Sequence changes in a minibinder against a bacterial response regulatory domain-containing protein

Target sequence: MEKKQAPLHALVLDADPALSRRVAHSLSEKDYMVVTASSKEEALNMLKAQSIQLAVLGNPTKDGSCFDLLKDFVKTSPLTSLILISDAPGKEIHEKAEGFGILGHVSRSYSPEEIQKLLEKFERINQLL

Starting binder sequence: MIKVELENENGEVVTIEVSESLYEFLKAQLSGKYNPDDPPPVYVSEEELVALKESGVVKRGRVLYEKEDGYYMLFQFYKNAKLLN

Folding the sequences together gives this model.
């Protein structure tokens, strides 16, 4: 019986450290091994340095948006699943993220239940692999 | 549905049943000619996904989206995995 699995590794990227800590806390509660990045460059270096199964992507800079990250993340680590943190309207998220594949998205003021739902979705799908 | 014979990284041969589109995808990918920096997506049913995982040819996988009764997937296959038919 498989009683132990290797922990899932997650990366969190947002320029706001309070948001990054909040997201990292939610992931740690589900036993993820979490690394946090405060810039796009830092995050891409982490993706190259280790196997990351899930990335939770907010804004890379104060004025930047998560959409600016998608091309480089998919090119650098095409097998890393993506969740977006964005206050953009759902229509804009759908249009700009189309073709890159995202599990889902939450607002920057998300509730714990919203992120937990996406994590449960990721974990259910990951178990099929 | 098409029966395909897959040789996994351990040299074991496993037979699974797949749609025609997945068969064509496996033919293309297991020839070793895909671009690993831009792996193509493929639609698989849940049954096909389980069968592929259990066949031992998939090293890693990523779900892009769920749609209907299946998944659009990206796969990384083991280098020595082969489609025999």
């Amino acid at each position: 019986m498989e009683k132990k699995q290797a922990p899932l590794h997650a990366l969190v990227l947002d320029a706001d450290p309070a948001l990054s800590r909040r997201v990292a806390h939610s992931l740690s509660e589900k036993d993820y091994m979490v690394v946090t990045a405060s810039s796009k460059e830092e995050a891409l270096n982490m993706l190259k340095a280790q196997s990351i199964q899930l990335a939770v992507l907010g804004n890379p800079t104060k004025d930047g948006s998560c959409f600016d990250l998608l091309k480089d993340f998919v090119k650098t680590s095409p097998l890393t699943s993506l969740i977006l943190i964005s206050d953009a309207p759902g229509k804009e998220i759908h249009e700009k993220a189309e073709g890159f594949g995202i599990l889902g998205h939450v607002s920057r003021s998300y509730s714990p239940e919203e992120i937990q739902k996406l994590l449960e979705k990721f974990e259910r799908i990951n178990q099929l692999l | 549905m098409i029966k395909v014979e897959l040789e996994n990284e351990n040299g074991e041969v496993v037979t699974i049943e797949v749609s025609e589109s997945l068969y064509e995808f496996l033919k293309a990918q297991l020839s070793g000619k895909y671009n690993p920096d831009d792996p193509p997506p493929v639609y698989v049913s849940e049954e096909e996904l389980v069968a592929l995982k259990e066949s031992g040819v998939v090293k890693r996988g990523r779900v892009l989206y769920e749609k209907e009764d299946g998944y659009y997937m990206l796969f990384q296959f083991y280098k020595n995995a082969k489609l025999l038919n």

All structures here are computed, and the effect of each replacement is inferred from those predictions rather than measured.

1. The binder's L49 rests against target L128 and L129, while its R62 hydrogen-bonds to the backbone of target P78, T80, F100 and G101 and lies against L79, T80 and S81. Can I order L49->M/R62->N without expecting to lose binding? No, binding is predicted to drop, so the starting design stays. The variant has no reliable placement on the target. Asparagine may be too short for arginine's hydrogen bonds, though either replacement could be responsible.

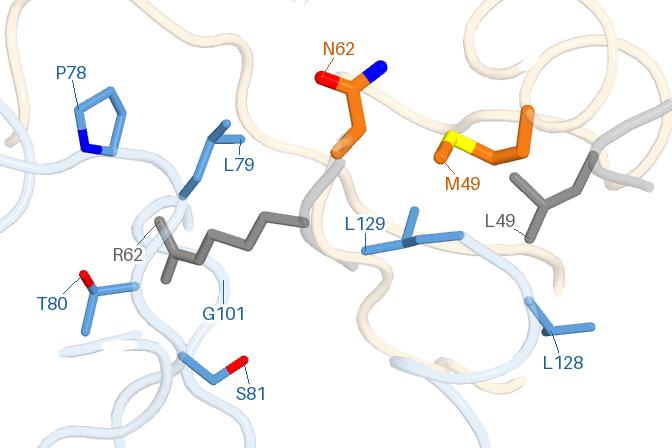
L49->M/R62->N near target P78, T80, G101, L128 and L129, with old side chains gray, new ones orange and target residues blue. Here and below, any dashes link polar atoms that lie close in one sampled model; a bond that most other predictions lack is treated as absent in the text.

2. Binder E66 forms a salt bridge with target R124 and touches I125. Would you call the E66->Q variant a gain or a loss for predicted binding? Seemingly a loss. No dependable bound arrangement emerges. Glutamine is similar in size but neutral, which suggests that the negative charge matters here.

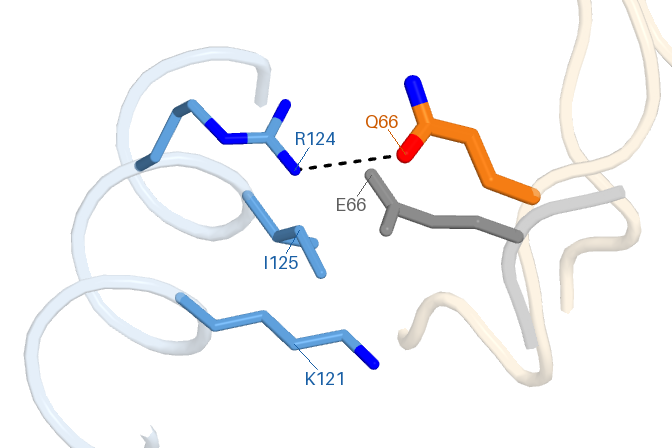
E66->Q beside target K121, R124 and I125.

3. Binder Y65 shares a strand with R62 and E66 but has no consistent contact with the target. Is Y65->M expected to bind less or more avidly than the best design so far? About equally avidly, and it is not kept. Methionine finds no lasting partner either, and binder L64 loses its contact with target G101 at no apparent cost.

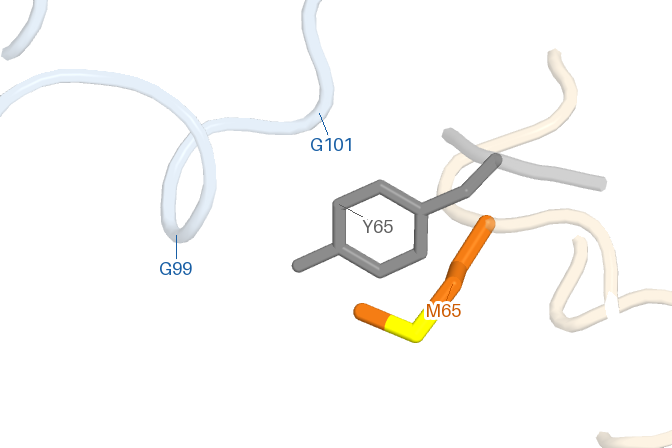
Y65->M near target G99 and G101.

4. Binder Y65 has no regular target partner, and F75, on the binder's next strand, only grazes target L79. Is Y65->P/F75->W predicted to be a poorer binder than the best design so far? Yes, a poorer binder, with an uncertain position on the target. Proline may disrupt the strand's backbone hydrogen bonding, or tryptophan may be too bulky; the pair does not separate these possibilities.

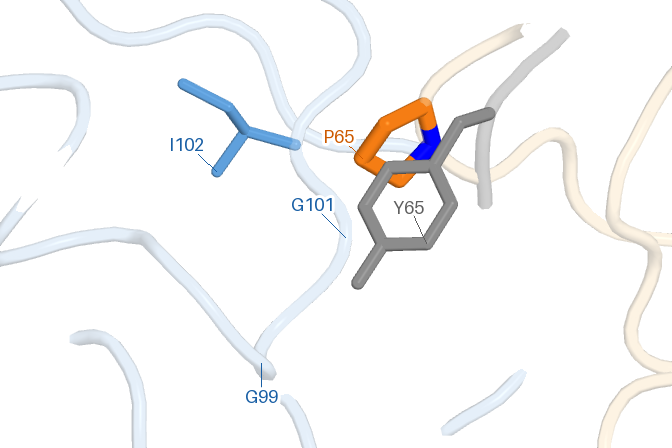
Y65->P near target G99, G101 and I102.

5. E46, in the binder's second helix, brushes target L128, and Y71, on a binder strand, sits against that same leucine. Can I order E46->P/Y71->F and expect binding to hold? No, predicted binding drops, and the new contacts cannot be read reliably. Proline could disturb the helix, although the loss of tyrosine's hydroxyl may also count.

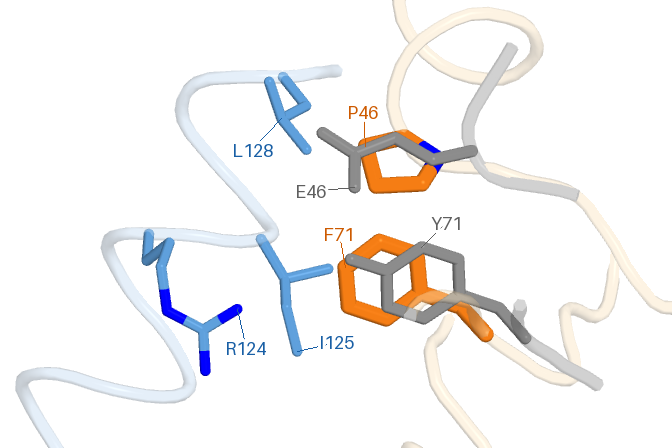
E46->P/Y71->F beside target R124, I125 and L128.

6. The binder's strand residue V63 lies against I125 in a target helix. In your view, is V63->M a gain or a loss for modelled binding? Seemingly a gain, and this variant becomes the best design so far. M63 still meets target I125, and its longer, flexible side chain probably fits that hydrophobic surface more closely.

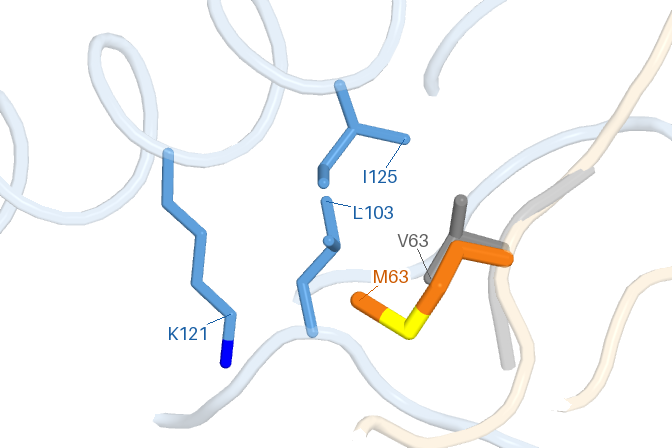
V63->M among target L103, K121 and I125.

7. In the design now carrying M63, binder Y65 still lacks a stable target contact. Is Y65->E predicted to bind less or more avidly than this design? About equally avidly, so Y65 stays. Glutamate picks up no partner, and a hydrogen bond from binder K53 to the backbone of target Q127 disappears. The side chain at 65 seems to contribute little to the interface.

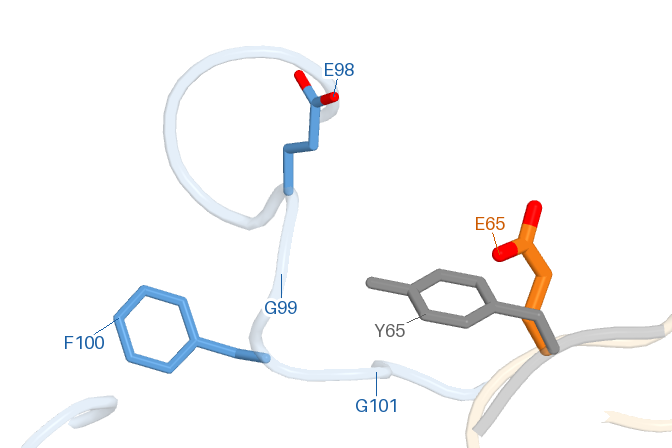
Y65->E near target E98, G99, F100 and G101.

8. P39, in a binder loop, touches target P78, and binder E66 pairs with the charge of target R124. Is P39->D/E66->Y expected to be a poorer binder than the best design so far? Yes, a far poorer one, with no trustworthy model of the complex. Removing the charge at 66 may hurt as it seems to with glutamine, and aspartate may be ill suited to the nonpolar ring of target P78.

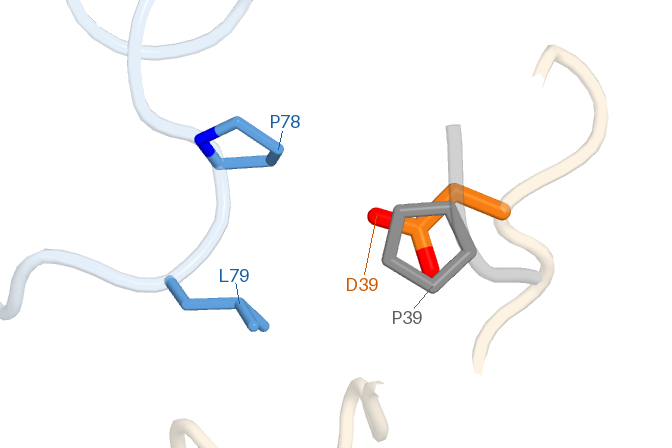
P39->D beside target P78 and L79.

9. Binder G61 makes glancing contact with target L79 and L129, and its neighbor R62 hydrogen-bonds to the target loops around P78 and G101. Can I order G61->A/R62->P without worrying about predicted binding? No, it falls sharply, and the binder finds no convincing placement. Proline cannot donate arginine's hydrogen bonds and probably distorts the strand. Alanine's own effect is unknown.

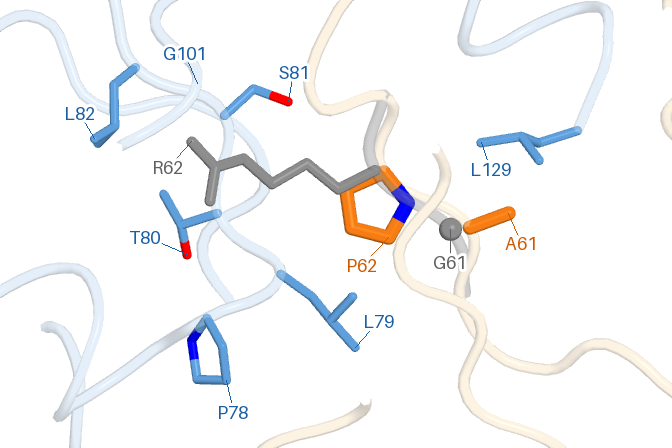
G61->A/R62->P, laid onto the earlier design's pose, near target P78, L79, T80, G101 and L129.

10. Besides donating hydrogen bonds, binder R62 lies along target L79, T80 and S81. Would you judge R62->F a gain or a loss for computed binding? Seemingly a large loss, with the bound arrangement left unresolved. Phenylalanine offers bulk for packing but no side-chain donors, so it probably leaves the target's backbone carbonyls without a partner.

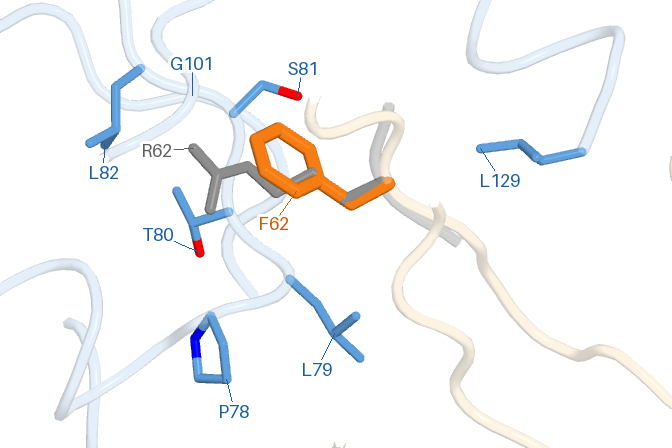
R62->F beside target P78, L79, T80, S81 and G101.

11. Binder R62 reaches the backbone of target P78, T80, F100 and G101. Is R62->Q, with a neutral polar side chain there, predicted to bind less or more avidly than the best design so far? Far less avidly, and no well-defined complex results. Polarity alone appears insufficient: this site probably calls for arginine's reach, positive charge and broad hydrogen-bonding tip.

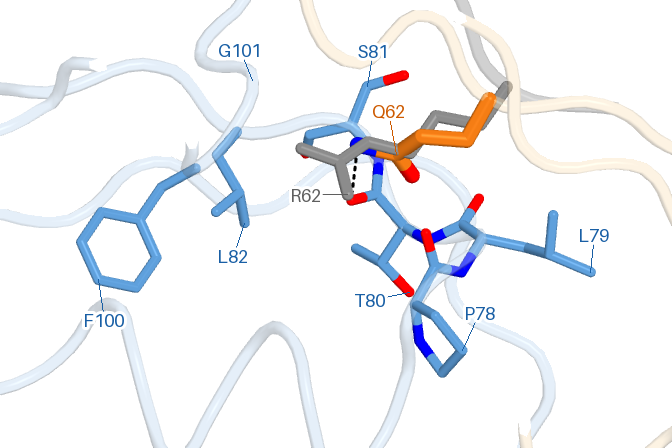
R62->Q beside target P78, T80, F100 and G101.

12. In the best design so far, binder Y71 leans on target I125. Is Y71->L modelled as a poorer binder? No, a roughly equivalent one, and it is not carried forward. Leucine makes no persistent target contact, while binder E46 gains a salt bridge with target R124, which may offset the lost packing.

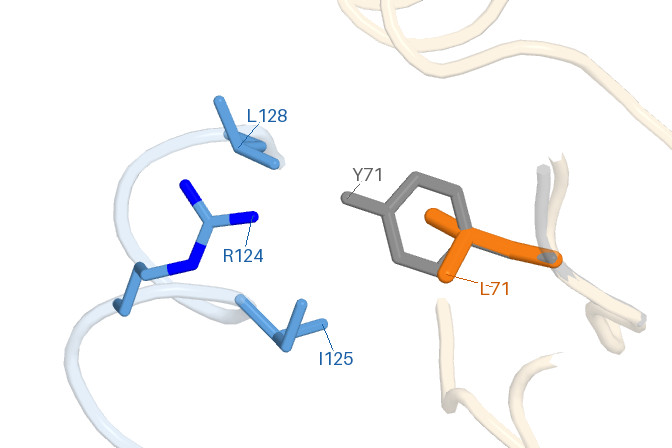
Y71->L near target R124, I125 and L128.

13. The binder's helix residue L49 contacts target L128 and L129, and its strand residue Q76 contacts target L79. Can I order L49->H/Q76->E without expecting to lose binding? Yes, binding is predicted to improve greatly, and both replacements join M63 in the best design so far. H49 hydrogen-bonds to the backbone of target I125 and nestles against I125 and L128, while E76 keeps the L79 contact. The backbones of binder G61 and M63 gain hydrogen bonds to target N126, and binder V58 meets target L128. Binder K53 loses its bond to target Q127, and R62 its contacts with target T80. Histidine may seat the neighboring strand more favorably on the target, but neither replacement is tested alone.

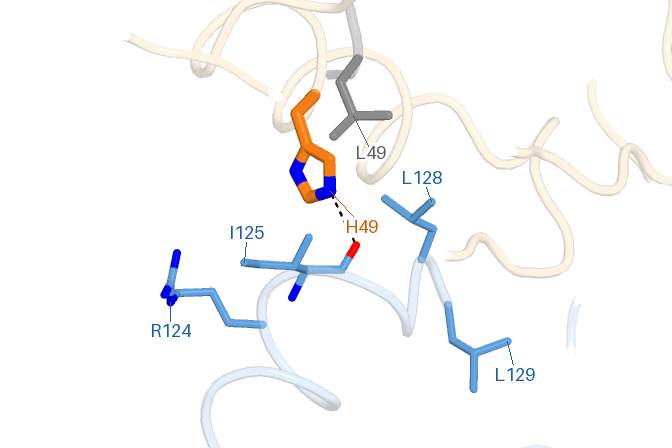
L49->H beside target R124, I125, L128 and L129.

14. Binder Y71 still rests on target I125 in this updated design. Would you call Y71->M a gain or a loss for predicted binding? Seemingly a large loss, leaving no reliable contacts to inspect. Since leucine is tolerated in the earlier design, the rearranged interface may depend more on the tyrosine ring, or methionine may fit less well than leucine.

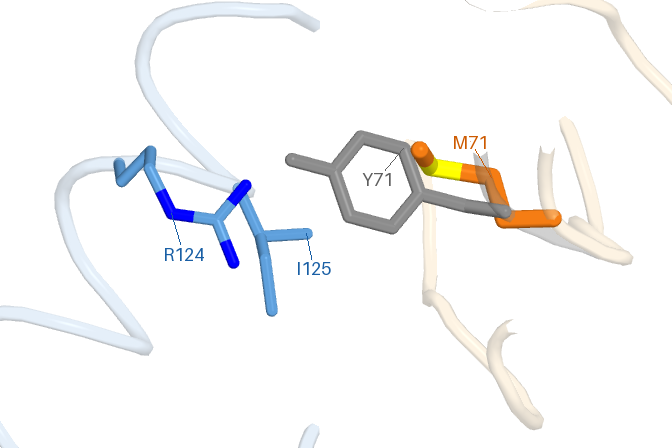
Y71->M near target R124 and I125.

15. The binder's loop residue P36 skims target P78, while its M63 touches target I125 and bonds through its backbone to N126. Is P36->N/M63->F expected to bind less or more avidly than the best design so far? Far less avidly. N36 has no consistent partner and F63 keeps methionine's contacts, but binder R62 parts from target S81, and binder E66 loses its salt bridge, now with target K121. The rigid ring may shift the strand, though this pair alone cannot assign the cause.

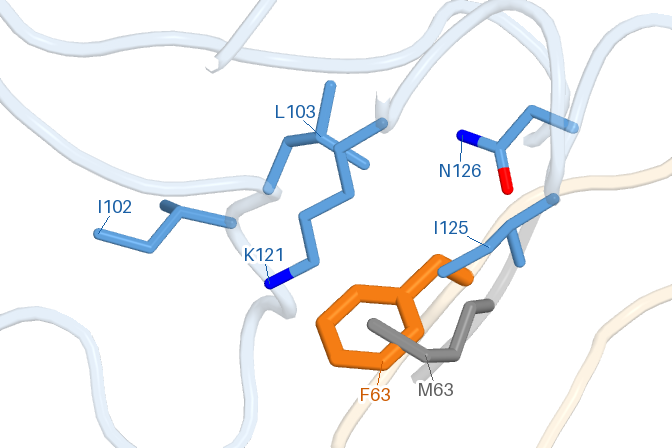
M63->F, from the P36->N/M63->F variant, among target L103, K121, I125 and N126.

16. With binder P36 left in place, the only residue changed is M63, which contacts target I125 and N126. Is M63->F predicted to be a poorer binder than the best design so far? Yes, a far poorer one, so this replacement is harmful by itself. F63 keeps those contacts and also reaches target L103 and K121, and binder R62 regains its bond to target T80. However, binder H49 and F75 both lose touch with target L128. The ring plausibly wedges in at the expense of packing nearby.

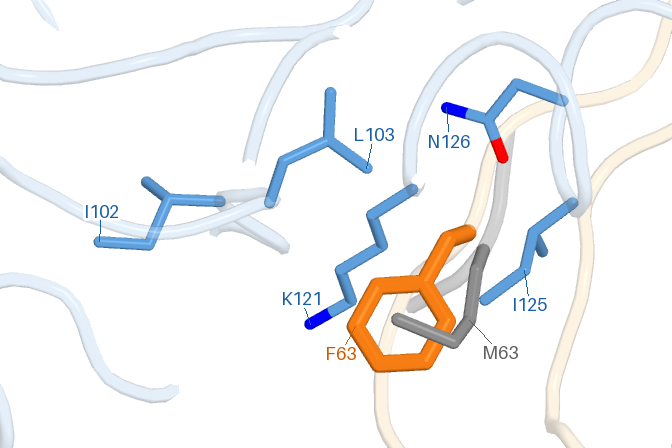
M63->F alone among target I102, L103, K121, I125 and N126.

17. The binder's helix residue K53 lies against target L128, and its E76 against target L79. Can I order K53->R/E76->L and expect binding to hold? No, modelled binding drops. Both packing contacts survive, R53 adds a hydrogen bond to the backbone of target R124, and binder R62 regains its bond to target T80. These contacts do not explain the decline.

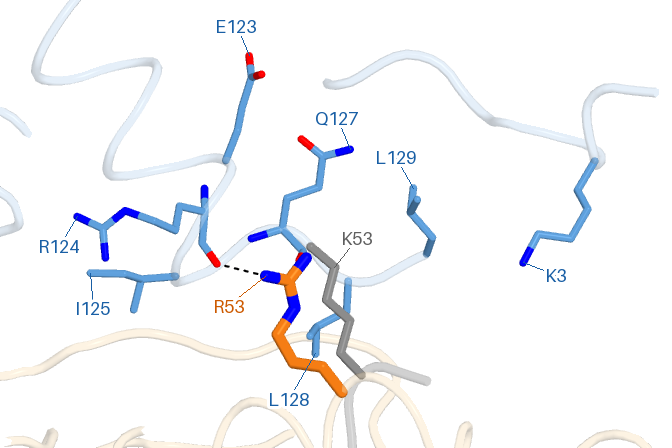
K53->R near target R124, Q127, L128 and L129.

18. The binder's strand residue F75 now presses against target L128. In your view, is F75->L a gain or a loss for predicted binding? Seemingly a gain, and the variant becomes the best design so far. L75 only brushes target L79, while binder K53 gains contact with target L129. A smaller hydrophobic side chain may let the end of the target chain settle more comfortably.

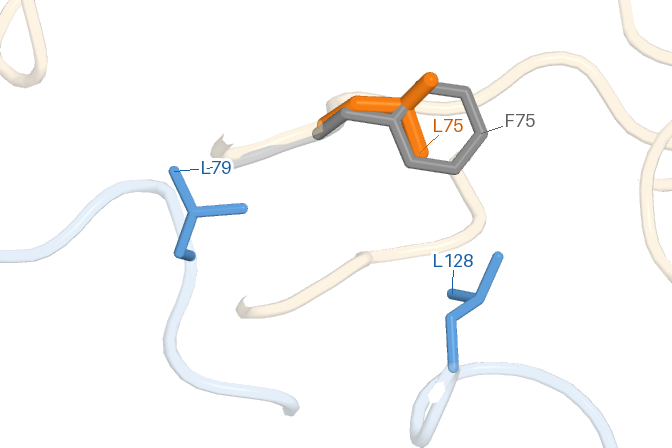
F75->L near target L79 and L128.

19. With L75 in place, binder R62 hydrogen-bonds to the backbone of target P78, F100 and G101 and touches L79 and S81. Is R62->F expected to bind less or more avidly than the best design so far? Far less avidly, again with no dependable placement. The improvements elsewhere apparently cannot stand in for arginine's hydrogen bonds.

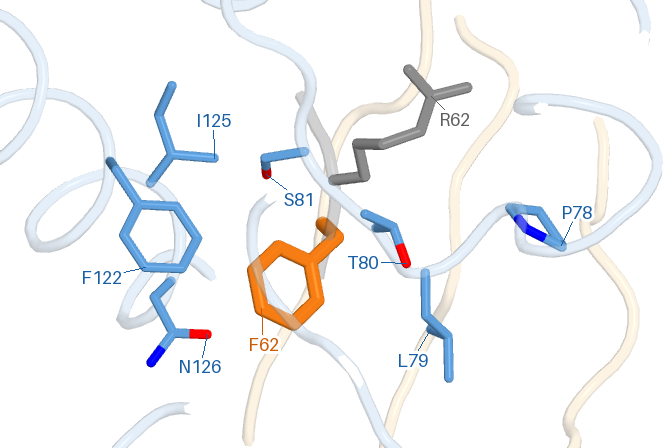
R62->F near target P78, L79, S81, I125 and N126.

The best design overall carries L49->H/V63->M/F75->L/Q76->E. Its interface is modelled with confidence, and it is predicted to bind far better than the starting design.

Final binder sequence: MIKVELENENGEVVTIEVSESLYEFLKAQLSGKYNPDDPPPVYVSEEEHVALKESGVVKRGRMLYEKEDGYYMLLEFYKNAKLLN

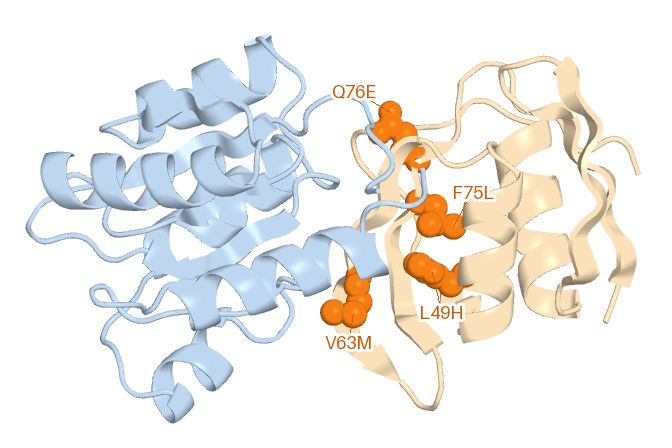
The whole final complex, with the target pale blue, the binder pale orange and side chains that differ from the start as orange spheres.

The predictions favor a binder that engages both the target loops around P78 and G101 and the target's final stretch from K121 to L129. One binder strand carries much of this interface. It needs arginine at 62 to hydrogen-bond to the loop backbones, and does best with flexible, hydrophobic methionine at 63 against target I125 and a negative charge at 66 near target K121 or R124. Its backbone at 61 and 63 bonds to target N126.

Around that strand, the predictions favor histidine at binder position 49, against target I125 and L128, together with glutamate at 76 against target L79, a benefit seen only as a pair. Leucine is preferred to phenylalanine at binder position 75, and tyrosine is the safest choice at 71. Position 65 accepts methionine or glutamate with little predicted change.

The changes to avoid in the binder are replacing R62, neutralizing E66, and putting phenylalanine at 63 or methionine at 71. Proline in the contacting helix or strand also looks risky, though it is only tried alongside other replacements. Extra contacts alone are a poor guide, since variants that add them can still be predicted to bind less well.